# Nanobody design against a MarR family regulator

Target, a MarR family transcriptional regulator from a Burkholderiales bacterium: MALDAIFLIRRAHQIATARFQEACPDTMLTPTQYALLAALSRCEAVGQNELGRRIHLDRATTSIVVRLLRRRGLISAATDDDDRRRTILRLTSAGRALLEQISPSVRLANDALLSAFSAPQTQQFFDLLDRLTVDDRRKAHP

Starting nanobody: QVQLQESGGGLVQPGGSLRLSCAASGTTVKNNIMGWYRQAPGKERELVASIYRSGLTLYAESVEGRFTISRDNVKNTLYLQMNSLKPEDTAMYYCYDENRDSWGQGTQVTVSS

Predicted starting complex, target first:
Amino acid sequence: MALDAIFLIRRAHQIATARFQEACPDTMLTPTQYALLAALSRCEAVGQNELGRRIHLDRATTSIVVRLLRRRGLISAATDDDDRRRTILRLTSAGRALLEQISPSVRLANDALLSAFSAPQTQQFFDLLDRLTVDDRRKAHP
Amino acid sequence: QVQLQESGGGLVQPGGSLRLSCAASGTTVKNNIMGWYRQAPGKERELVASIYRSGLTLYAESVEGRFTISRDNVKNTLYLQMNSLKPEDTAMYYCYDENRDSWGQGTQVTVSS
């Protein structure tokens, strides 16, 4: 009980960010940008707002991340044929190639981050994080 | 101050080849994510190719297998070898340093019979 959750989450964020940067030193990707690319790799195509919801990002942060990744040629965007207000995202071949190159290192970094946990503890940790993040759509760091 | 100067553009027939060069100063092409982008009239600027510090190269689908990005770290110069050129490759081509967010002035490539 010596330390509160806000402080410990801040320290955990710092540690996780450092491990991600070590795993991907040559990419200029943030963890948020990587999360969007990784989520998109599991879909052939998806609406921008839908993708943001799947990875627990607010609409403004999602829009910023999409713009940045489009500029780098890692994703593409098109207007939905059925609803011109809806933007459809796809991973480009460049985006897929970059993800394939770095995903093994990111997986190792995640495993190392959680290495003190047993498998059941890891599952519980993800369940608790999901509950903490899915209901809060405040701005994330893009 | 970063300066990127492109050269090597010109008029070429379909099926021809060109080699673009980008001489860099105030930055080091070896250490940065360097790229070639292009913009045709009425279109958005789009990625053509990038090269990462590790040597990883990425290409737009439309140019893969025909274009090759490379660099000469001694001359601090980025290259784009363009083979099997098509009319749709006609555009202004720009050198870009992603780490410095710096653009060159561009060099025109025109593919026309």
């Amino acid at each position: 009980m010596a330390l509160d959750a806000i402080f410990l989450i801040r320290r955990a964020h710092q540690i996780a960010t450092a491990r991600f940067q070590e795993a991907c030193p040559d990419t200029m990707l943030t963890p948020t940008q990587y999360a969007l690319l990784a989520a998109l790799s599991r879909c052939e195509a998806v609406g921008q707002n839908e993708l943001g919801r799947r990875i627990h990002l607010d609409r403004a942060t999602t829009s910023i991340v999409v713009r940045l990744l489009r500029r780098r040629g890692l994703i593409s965007a098109a207007t939905d044929d059925d609803d011109r207000r809806r933007t459809i995202l796809r991973l480009t071949s460049a985006g897929r190639a970059l993800l394939e190159q770095i995903s093994p290192s990111v997986r190792l970094a995640n495993d190392a981050l959680l290495s003190a946990f047993s498998a059941p503890q890891t599952q519980q940790f993800f369940d608790l994080l999901d509950r903490l993040t899915v209901d809060d759509r405040r701005k994330a760091h893009p | 101050q970063v300066q990127l100067q492109e050269s090597g553009g010109g008029l070429v027939q379909p099926g021809g080849s060109l080699r673009l060069s980008c001489a860099a100063s105030g930055t080091t092409v070896k250490n940065n994510i360097m790229g070639w982008y292009r913009q045709a009239p009425g279109k958005e600027r789009e990625l053509v190719a990038s090269i990462y510090r590790s040597g990883l190269t990425l290409y737009a689908e439309s140019v893969e297998g025909r274009f090759t990005i490379s660099r000469d770290n001694v001359k601090n110069t980025l290259y784009l070898q363009m083979n099997s050129l098509k009319p749709e490759d006609t555009a202004m081509y720009y050198c870009y340093d992603e780490n410095r967010d710096s653009w060159g002035q561009g060099t025109q490539v025109t593919v026309s019979s």

The target site comprised a loop at Asp26 to Met28, a basic helix end at Arg70 to Arg72 with neighbouring Gly73, and a helical face from Ser93 to Gln101. The binder met it with all three CDRs and framework residues Tyr37, Glu44 and Leu47. Numbering is sequential along each chain, not by an antibody scheme.

All structures and changes in binding were computed, and none was measured. Each variant altered the running best, initially the starting nanobody.

Variant 1. Histidine went in place of Tyr52 and glutamine in place of Tyr96. Tyr52 had rested against target Asp26, Thr27 and Leu98 and hydrogen-bonded to Arg72, while Tyr96 had grazed target Arg71. With this pair included, the binder was predicted to fall far short of the running best. No reliable pose emerged, possibly because the smaller histidine could not span the same surface.

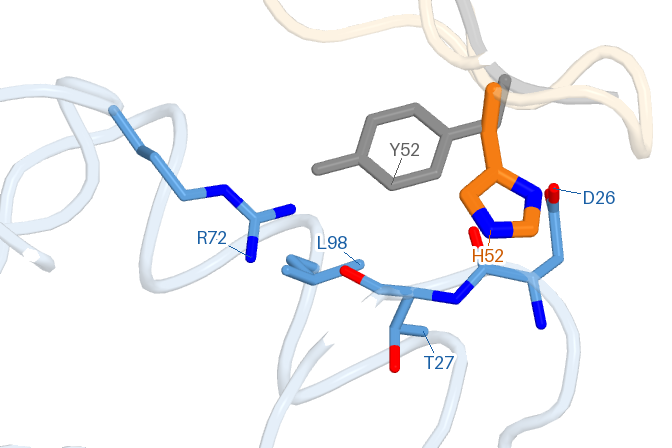
Histidine in place of Tyr52, laid onto the earlier pose, with the old side chain gray, the new one orange and target Asp26, Thr27, Arg72 and Leu98 blue. These views use one predicted model apiece and draw its polar contacts as dashes; the discussion ignores those that don't recur across predictions.

Variant 2. Proline went in place of Ile33, which had contacted target Thr27 and Met28, and isoleucine in place of Leu58, which had covered target Ala94, Ala97 and Leu98. Placed in the running best, these shifted predicted binding sharply for the worse. The complex could not be modelled with confidence. Proline may have distorted the CDR1 backbone, though its effect was not isolated.

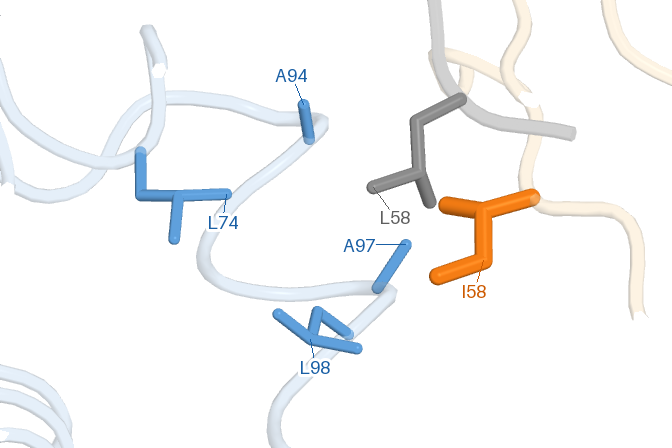
Isoleucine in place of Leu58, with target Leu74, Ala94, Ala97 and Leu98.

Variant 3. This carried tryptophan in place of Arg53, whose backbone had hydrogen-bonded to target Asp26, and aspartate in place of Glu98, which had lain against target Arg72 in a salt bridge. Its computed binding greatly underperformed the running best. Its placement was uncertain, leaving tryptophan's bulk and aspartate's shorter reach both plausible causes.

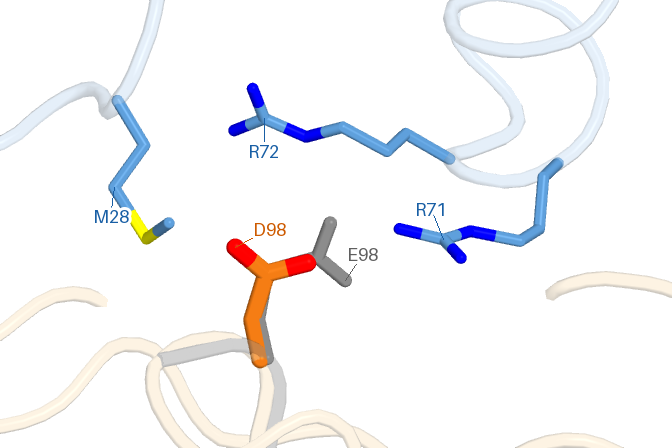
Aspartate in place of Glu98, laid onto the earlier pose, with target Met28, Arg71 and Arg72.

Variant 4. Valine went in place of Ile33 and arginine in place of Tyr52. Both old residues had touched the target loop around Thr27, and Tyr52 had also bonded to target Arg72. The pair was expected to weaken binding severely. No dependable pose resulted. Trading an aromatic ring for a positive charge near target Arg72 may have been costly, as may shortening Ile33.

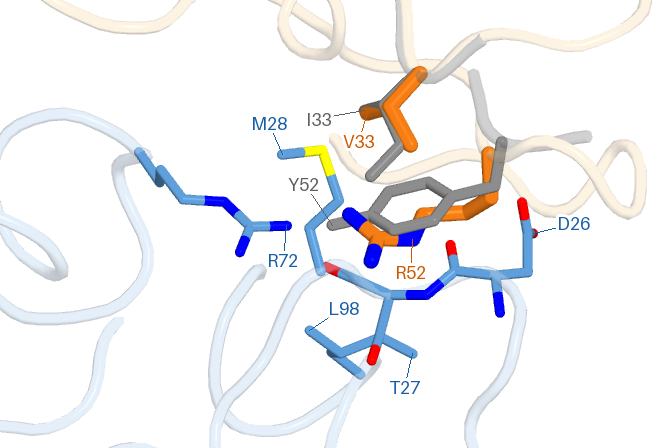
Arginine in place of Tyr52 and valine in place of Ile33, laid onto the earlier pose, with target Asp26 to Met28, Arg72 and Leu98.

Variant 5. Leucine went in place of Ile33 and histidine in place of Asn99, both of which had touched target Met28. The variant behaved in the model as a compromised binder. Both new residues still met Met28, but Leu33 lost target Thr27, and CDR2 lost contacts with target Ser93, Ala97 and Leu98. Isoleucine's branching may have fitted the loop better, although histidine could also have shifted the binder.

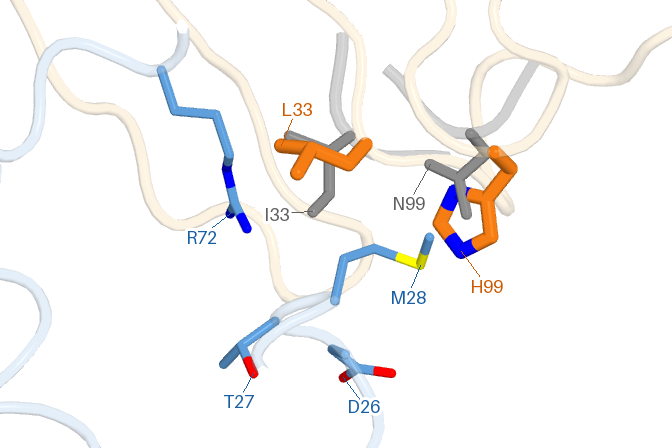
Leucine in place of Ile33 and histidine in place of Asn99, with target Asp26 to Met28 and Arg72.

Variant 6. Arginine went in place of Tyr96, which had skimmed target Arg71, and isoleucine in place of Glu98, the salt-bridge partner of target Arg72. As long as both were included, the binder was predicted to outbind the running best, and both were carried forward. Ile98 lay against Arg72, and Arg96 hydrogen-bonded to the backbone of Arg71 despite their like charges. Nonpolar contact along Arg72 and the new bond may together have outweighed the loss of the salt bridge and of CDR2 contacts with target Ser93 and Leu98.

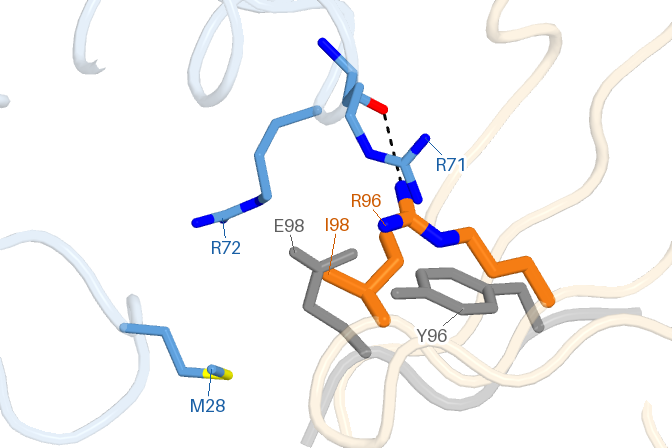
Isoleucine in place of Glu98 and arginine in place of Tyr96, with target Met28, Arg71 and Arg72.

Variant 7. Threonine went in place of Tyr52, which had bridged the target's loop and helices, and leucine in place of Ser54, which had hydrogen-bonded to target Asp26 through both backbone and side chain. In the running best, these shifted computed binding very unfavorably. No pose was convincing, but threonine lacks the ring's reach and leucine lacks serine's hydroxyl, so either could have loosened the hold on Asp26.

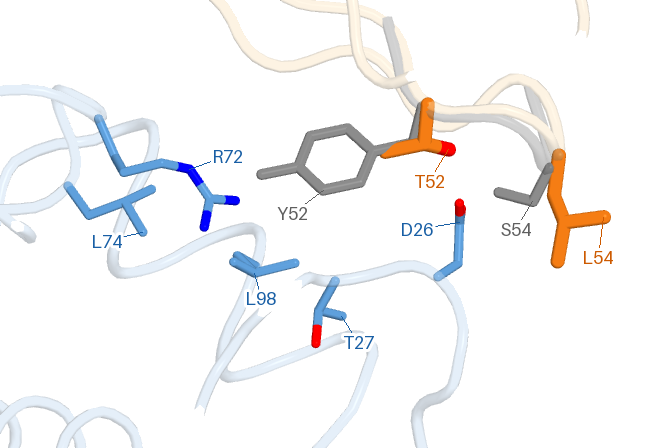
Threonine in place of Tyr52 and leucine in place of Ser54, laid onto the earlier pose, with target Asp26, Thr27, Arg72 and Leu98.

Variant 8. Isoleucine went in place of Leu58, by then touching target Ala94 and Ala97, and phenylalanine in place of Arg96, which had bonded to target Arg71. The variant's predicted binding outperformed the running best, and both replacements were kept. Ile58 reached target Leu98 as well as both alanines, while Phe96 only brushed Arg71. Binder Tyr37 moved its hydrogen bond from the backbone of target Arg71 to that of Arg72, and binder Leu47 gained target Ala94. Fuller nonpolar packing, relief of charge repulsion, or both probably helped.

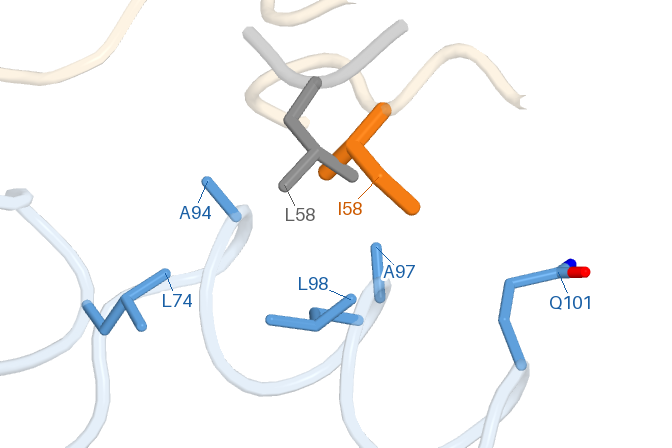
Isoleucine in place of Leu58, with target Leu74, Ala94, Ala97, Leu98 and Gln101.

Variant 9. Methionine went in place of Leu56, which had leaned on target Gln101, and glutamate in place of Ile98, which had lain against target Arg72. These were expected to weaken binding greatly. No trustworthy pose was available to explain the size of the loss. Glutamate had been workable in the starting design, so methionine or the changed surroundings probably contributed.

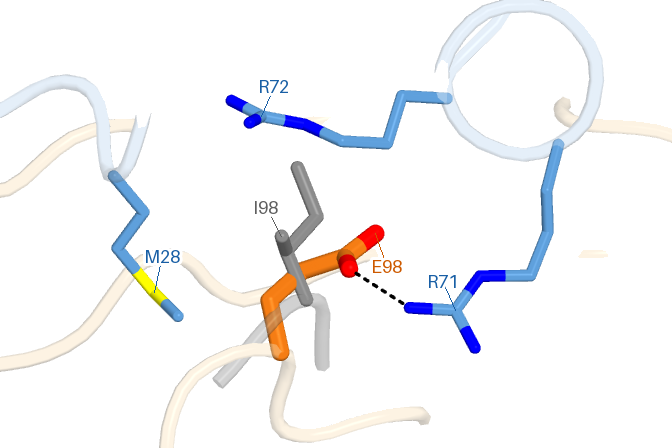
Glutamate in place of Ile98, with target Met28, Arg71 and Arg72.

Variant 10. This carried asparagine in place of Leu56, the neighbour of target Gln101, and histidine in place of Phe96, at the edge of target Arg71. It behaved as a weaker binder in the prediction. Asn56 and the backbone of binder Thr57 both hydrogen-bonded to Gln101, while His96 made no lasting contact. The new bonds may not have repaid the cost of shedding water and losing leucine's packing.

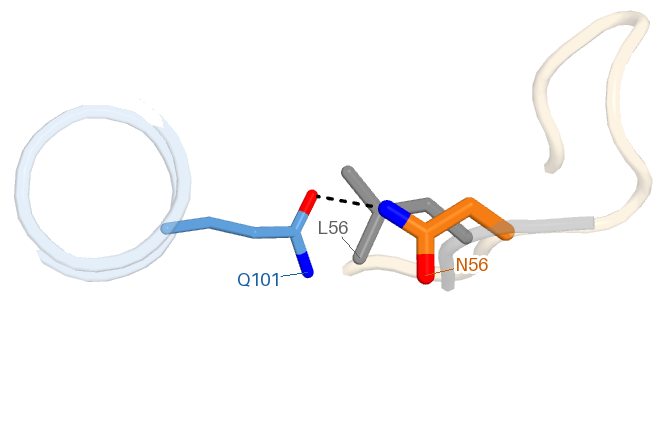
Asparagine in place of Leu56, with target Gln101.

Variant 11. Phenylalanine went in place of Ser54, a hydrogen-bond partner of target Asp26, and glutamate in place of Leu56, which had touched target Gln101. With both included, the binder was predicted to trail the running best by a wide margin. Its pose was unresolved. Losing the hydroxyl, adding bulk and bringing a negative charge toward Asp26 were all possible causes.

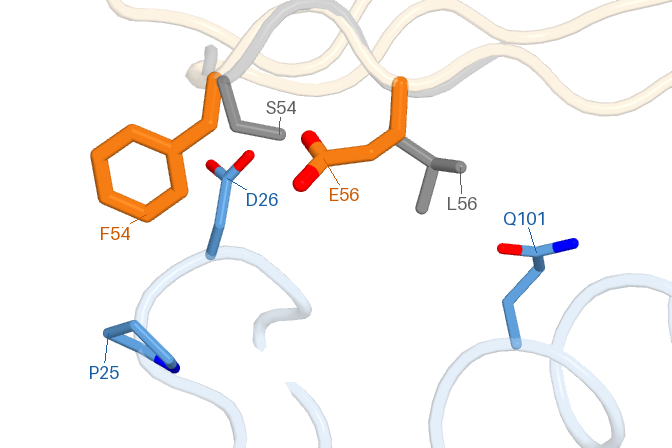
Phenylalanine in place of Ser54 and glutamate in place of Leu56, laid onto the earlier pose, with target Pro25, Asp26 and Gln101.

Variant 12. Arginine went in place of Phe96, which had grazed target Arg71, and asparagine in place of Asp101, which had formed a salt bridge with it. Placed in the running best, the pair shifted modelled binding steeply downward. No reliable complex emerged. Since Arg96 had been tolerated earlier, the likelier cause was removal of the negative charge, perhaps compounded by the added positive one.

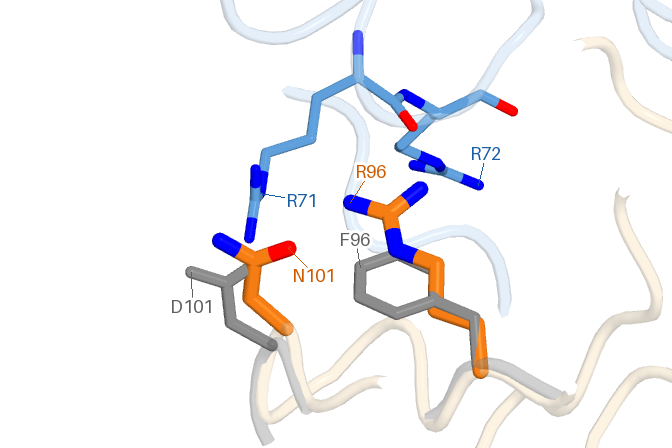
Asparagine in place of Asp101 and arginine in place of Phe96, laid onto the earlier pose, with target Arg71 and Arg72.

Variant 13. Asparagine went in place of Ile58, which had covered target Ala94, Ala97 and Leu98, and lysine in place of Asp101, the partner of target Arg71. Predicted binding fell far below that of the running best. The binder could not be placed with confidence. A polar amide on a nonpolar patch and a lysine facing arginine both seemed poor matches.

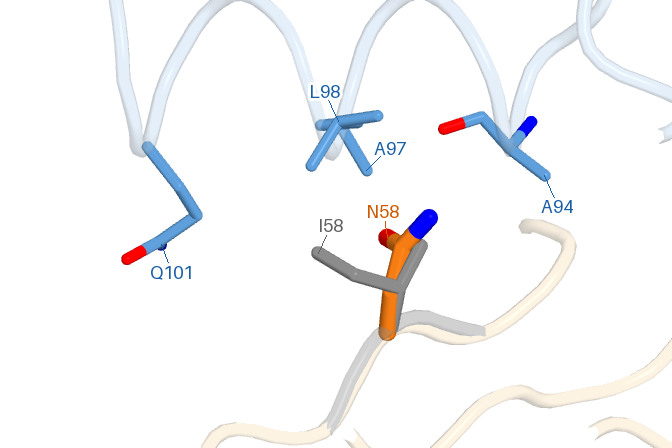
Asparagine in place of Ile58, laid onto the earlier pose, with target Ala94, Ala97, Leu98 and Gln101.

Variant 14. Arginine went in place of Tyr52, which had contacted target Asp26, Thr27, Arg72 and Leu98, and alanine in place of Tyr59, by then only brushing target Ala94 and Ala97. The pair was expected to weaken binding drastically. No credible pose resulted, as with every replacement of Tyr52, which pointed to that ring's importance without isolating it.

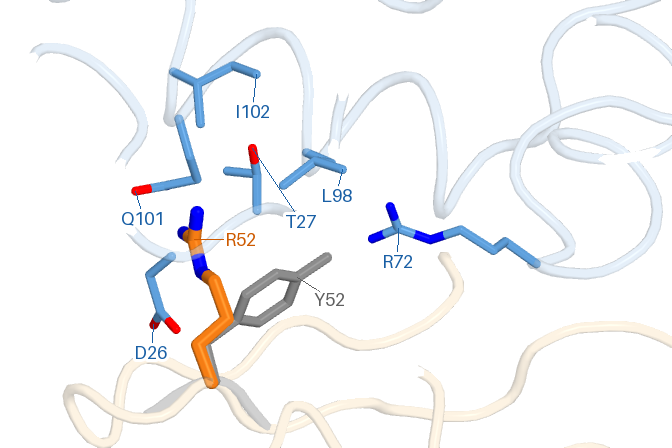
Arginine in place of Tyr52, laid onto the earlier pose, with target Asp26, Thr27, Arg72 and Leu98.

Variant 15. Leucine went in place of Ile33, which had touched target Thr27 and Met28, and methionine in place of Ile98, which had rested on target Arg72. The variant was modelled as a badly compromised binder. Met98 kept Arg72 and added Met28, but Leu33 again lost Thr27. Binder Tyr37 slipped from target Arg72 back to Arg71, and binder Glu44 lost its salt bridge with target Arg70. The altered side-chain shapes may have disturbed how the framework sat.

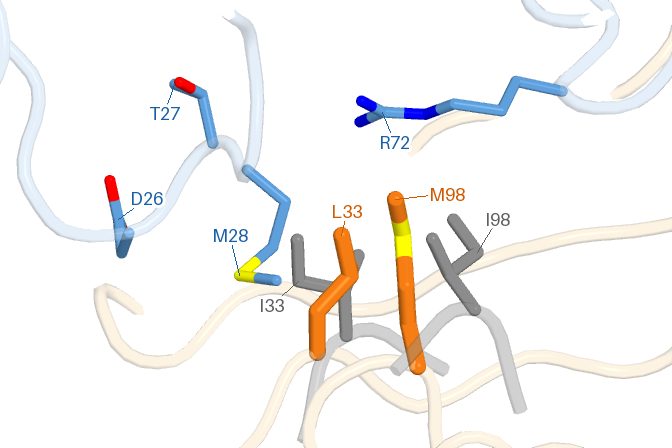
Leucine in place of Ile33 and methionine in place of Ile98, with target Asp26 to Met28 and Arg72.

Variant 16. Lysine went in place of Arg53, whose backbone had bonded to target Asp26, and glutamine in place of Asp101, which had paired with target Arg71. As long as both were present, the binder was predicted to underperform the running best by far. Lys53 kept the backbone bond, whereas the new glutamine offered Arg71 only a neutral hydrogen bond. The missing charge was the likelier cause.

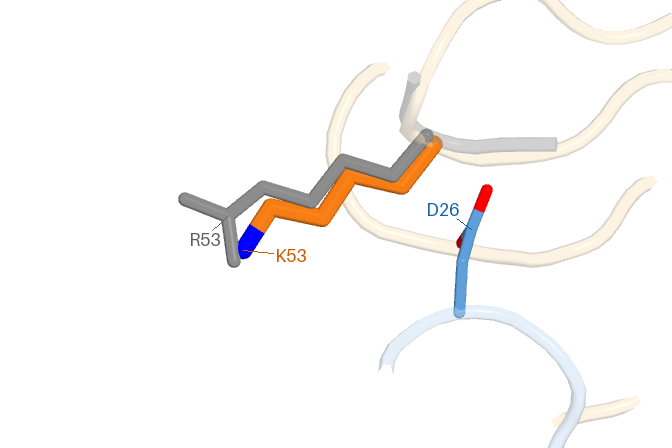
Lysine in place of Arg53, with target Asp26.

The best design overall was variant 8: QVQLQESGGGLVQPGGSLRLSCAASGTTVKNNIMGWYRQAPGKERELVASIYRSGLTIYAESVEGRFTISRDNVKNTLYLQMNSLKPEDTAMYYCFDINRDSWGQGTQVTVSS

It carried isoleucine in place of Leu58, phenylalanine in place of Tyr96 and isoleucine in place of Glu98. It was predicted to bind better than the start, with moderate confidence in its modelled interface.

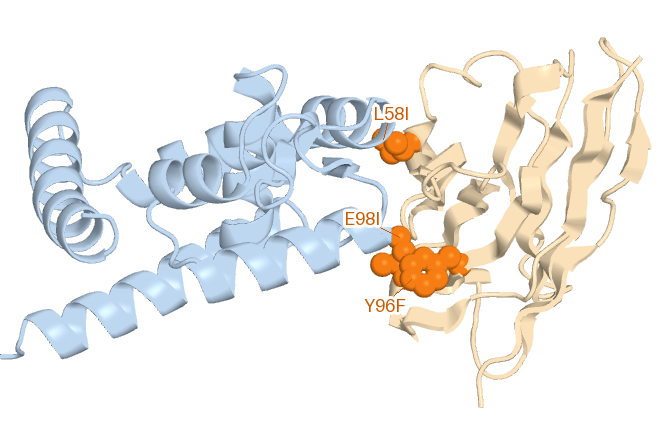
The final complex, with the target pale blue, the binder pale orange and side chains that differ from the start as orange spheres.

Because replacements came in pairs, preferences at single positions remained inferences. At the target loop, the predictions favored binder Tyr52 spanning to both helices, Ser54 bonding to target Asp26, and Ile33 covering target Thr27 and Met28. On the helical face they favored nonpolar Leu56 and Ile58. Against the target's arginines they favored acidic Asp101 and branched, nonpolar Ile98, with uncharged Phe96 at the margin and framework Tyr37, Glu44 and Leu47 left untested. They disfavored variants that removed the Tyr52 ring, replaced Ile33, enlarged Ser54, made binder positions 56 or 58 polar, or neutralized or reversed the charge of Asp101.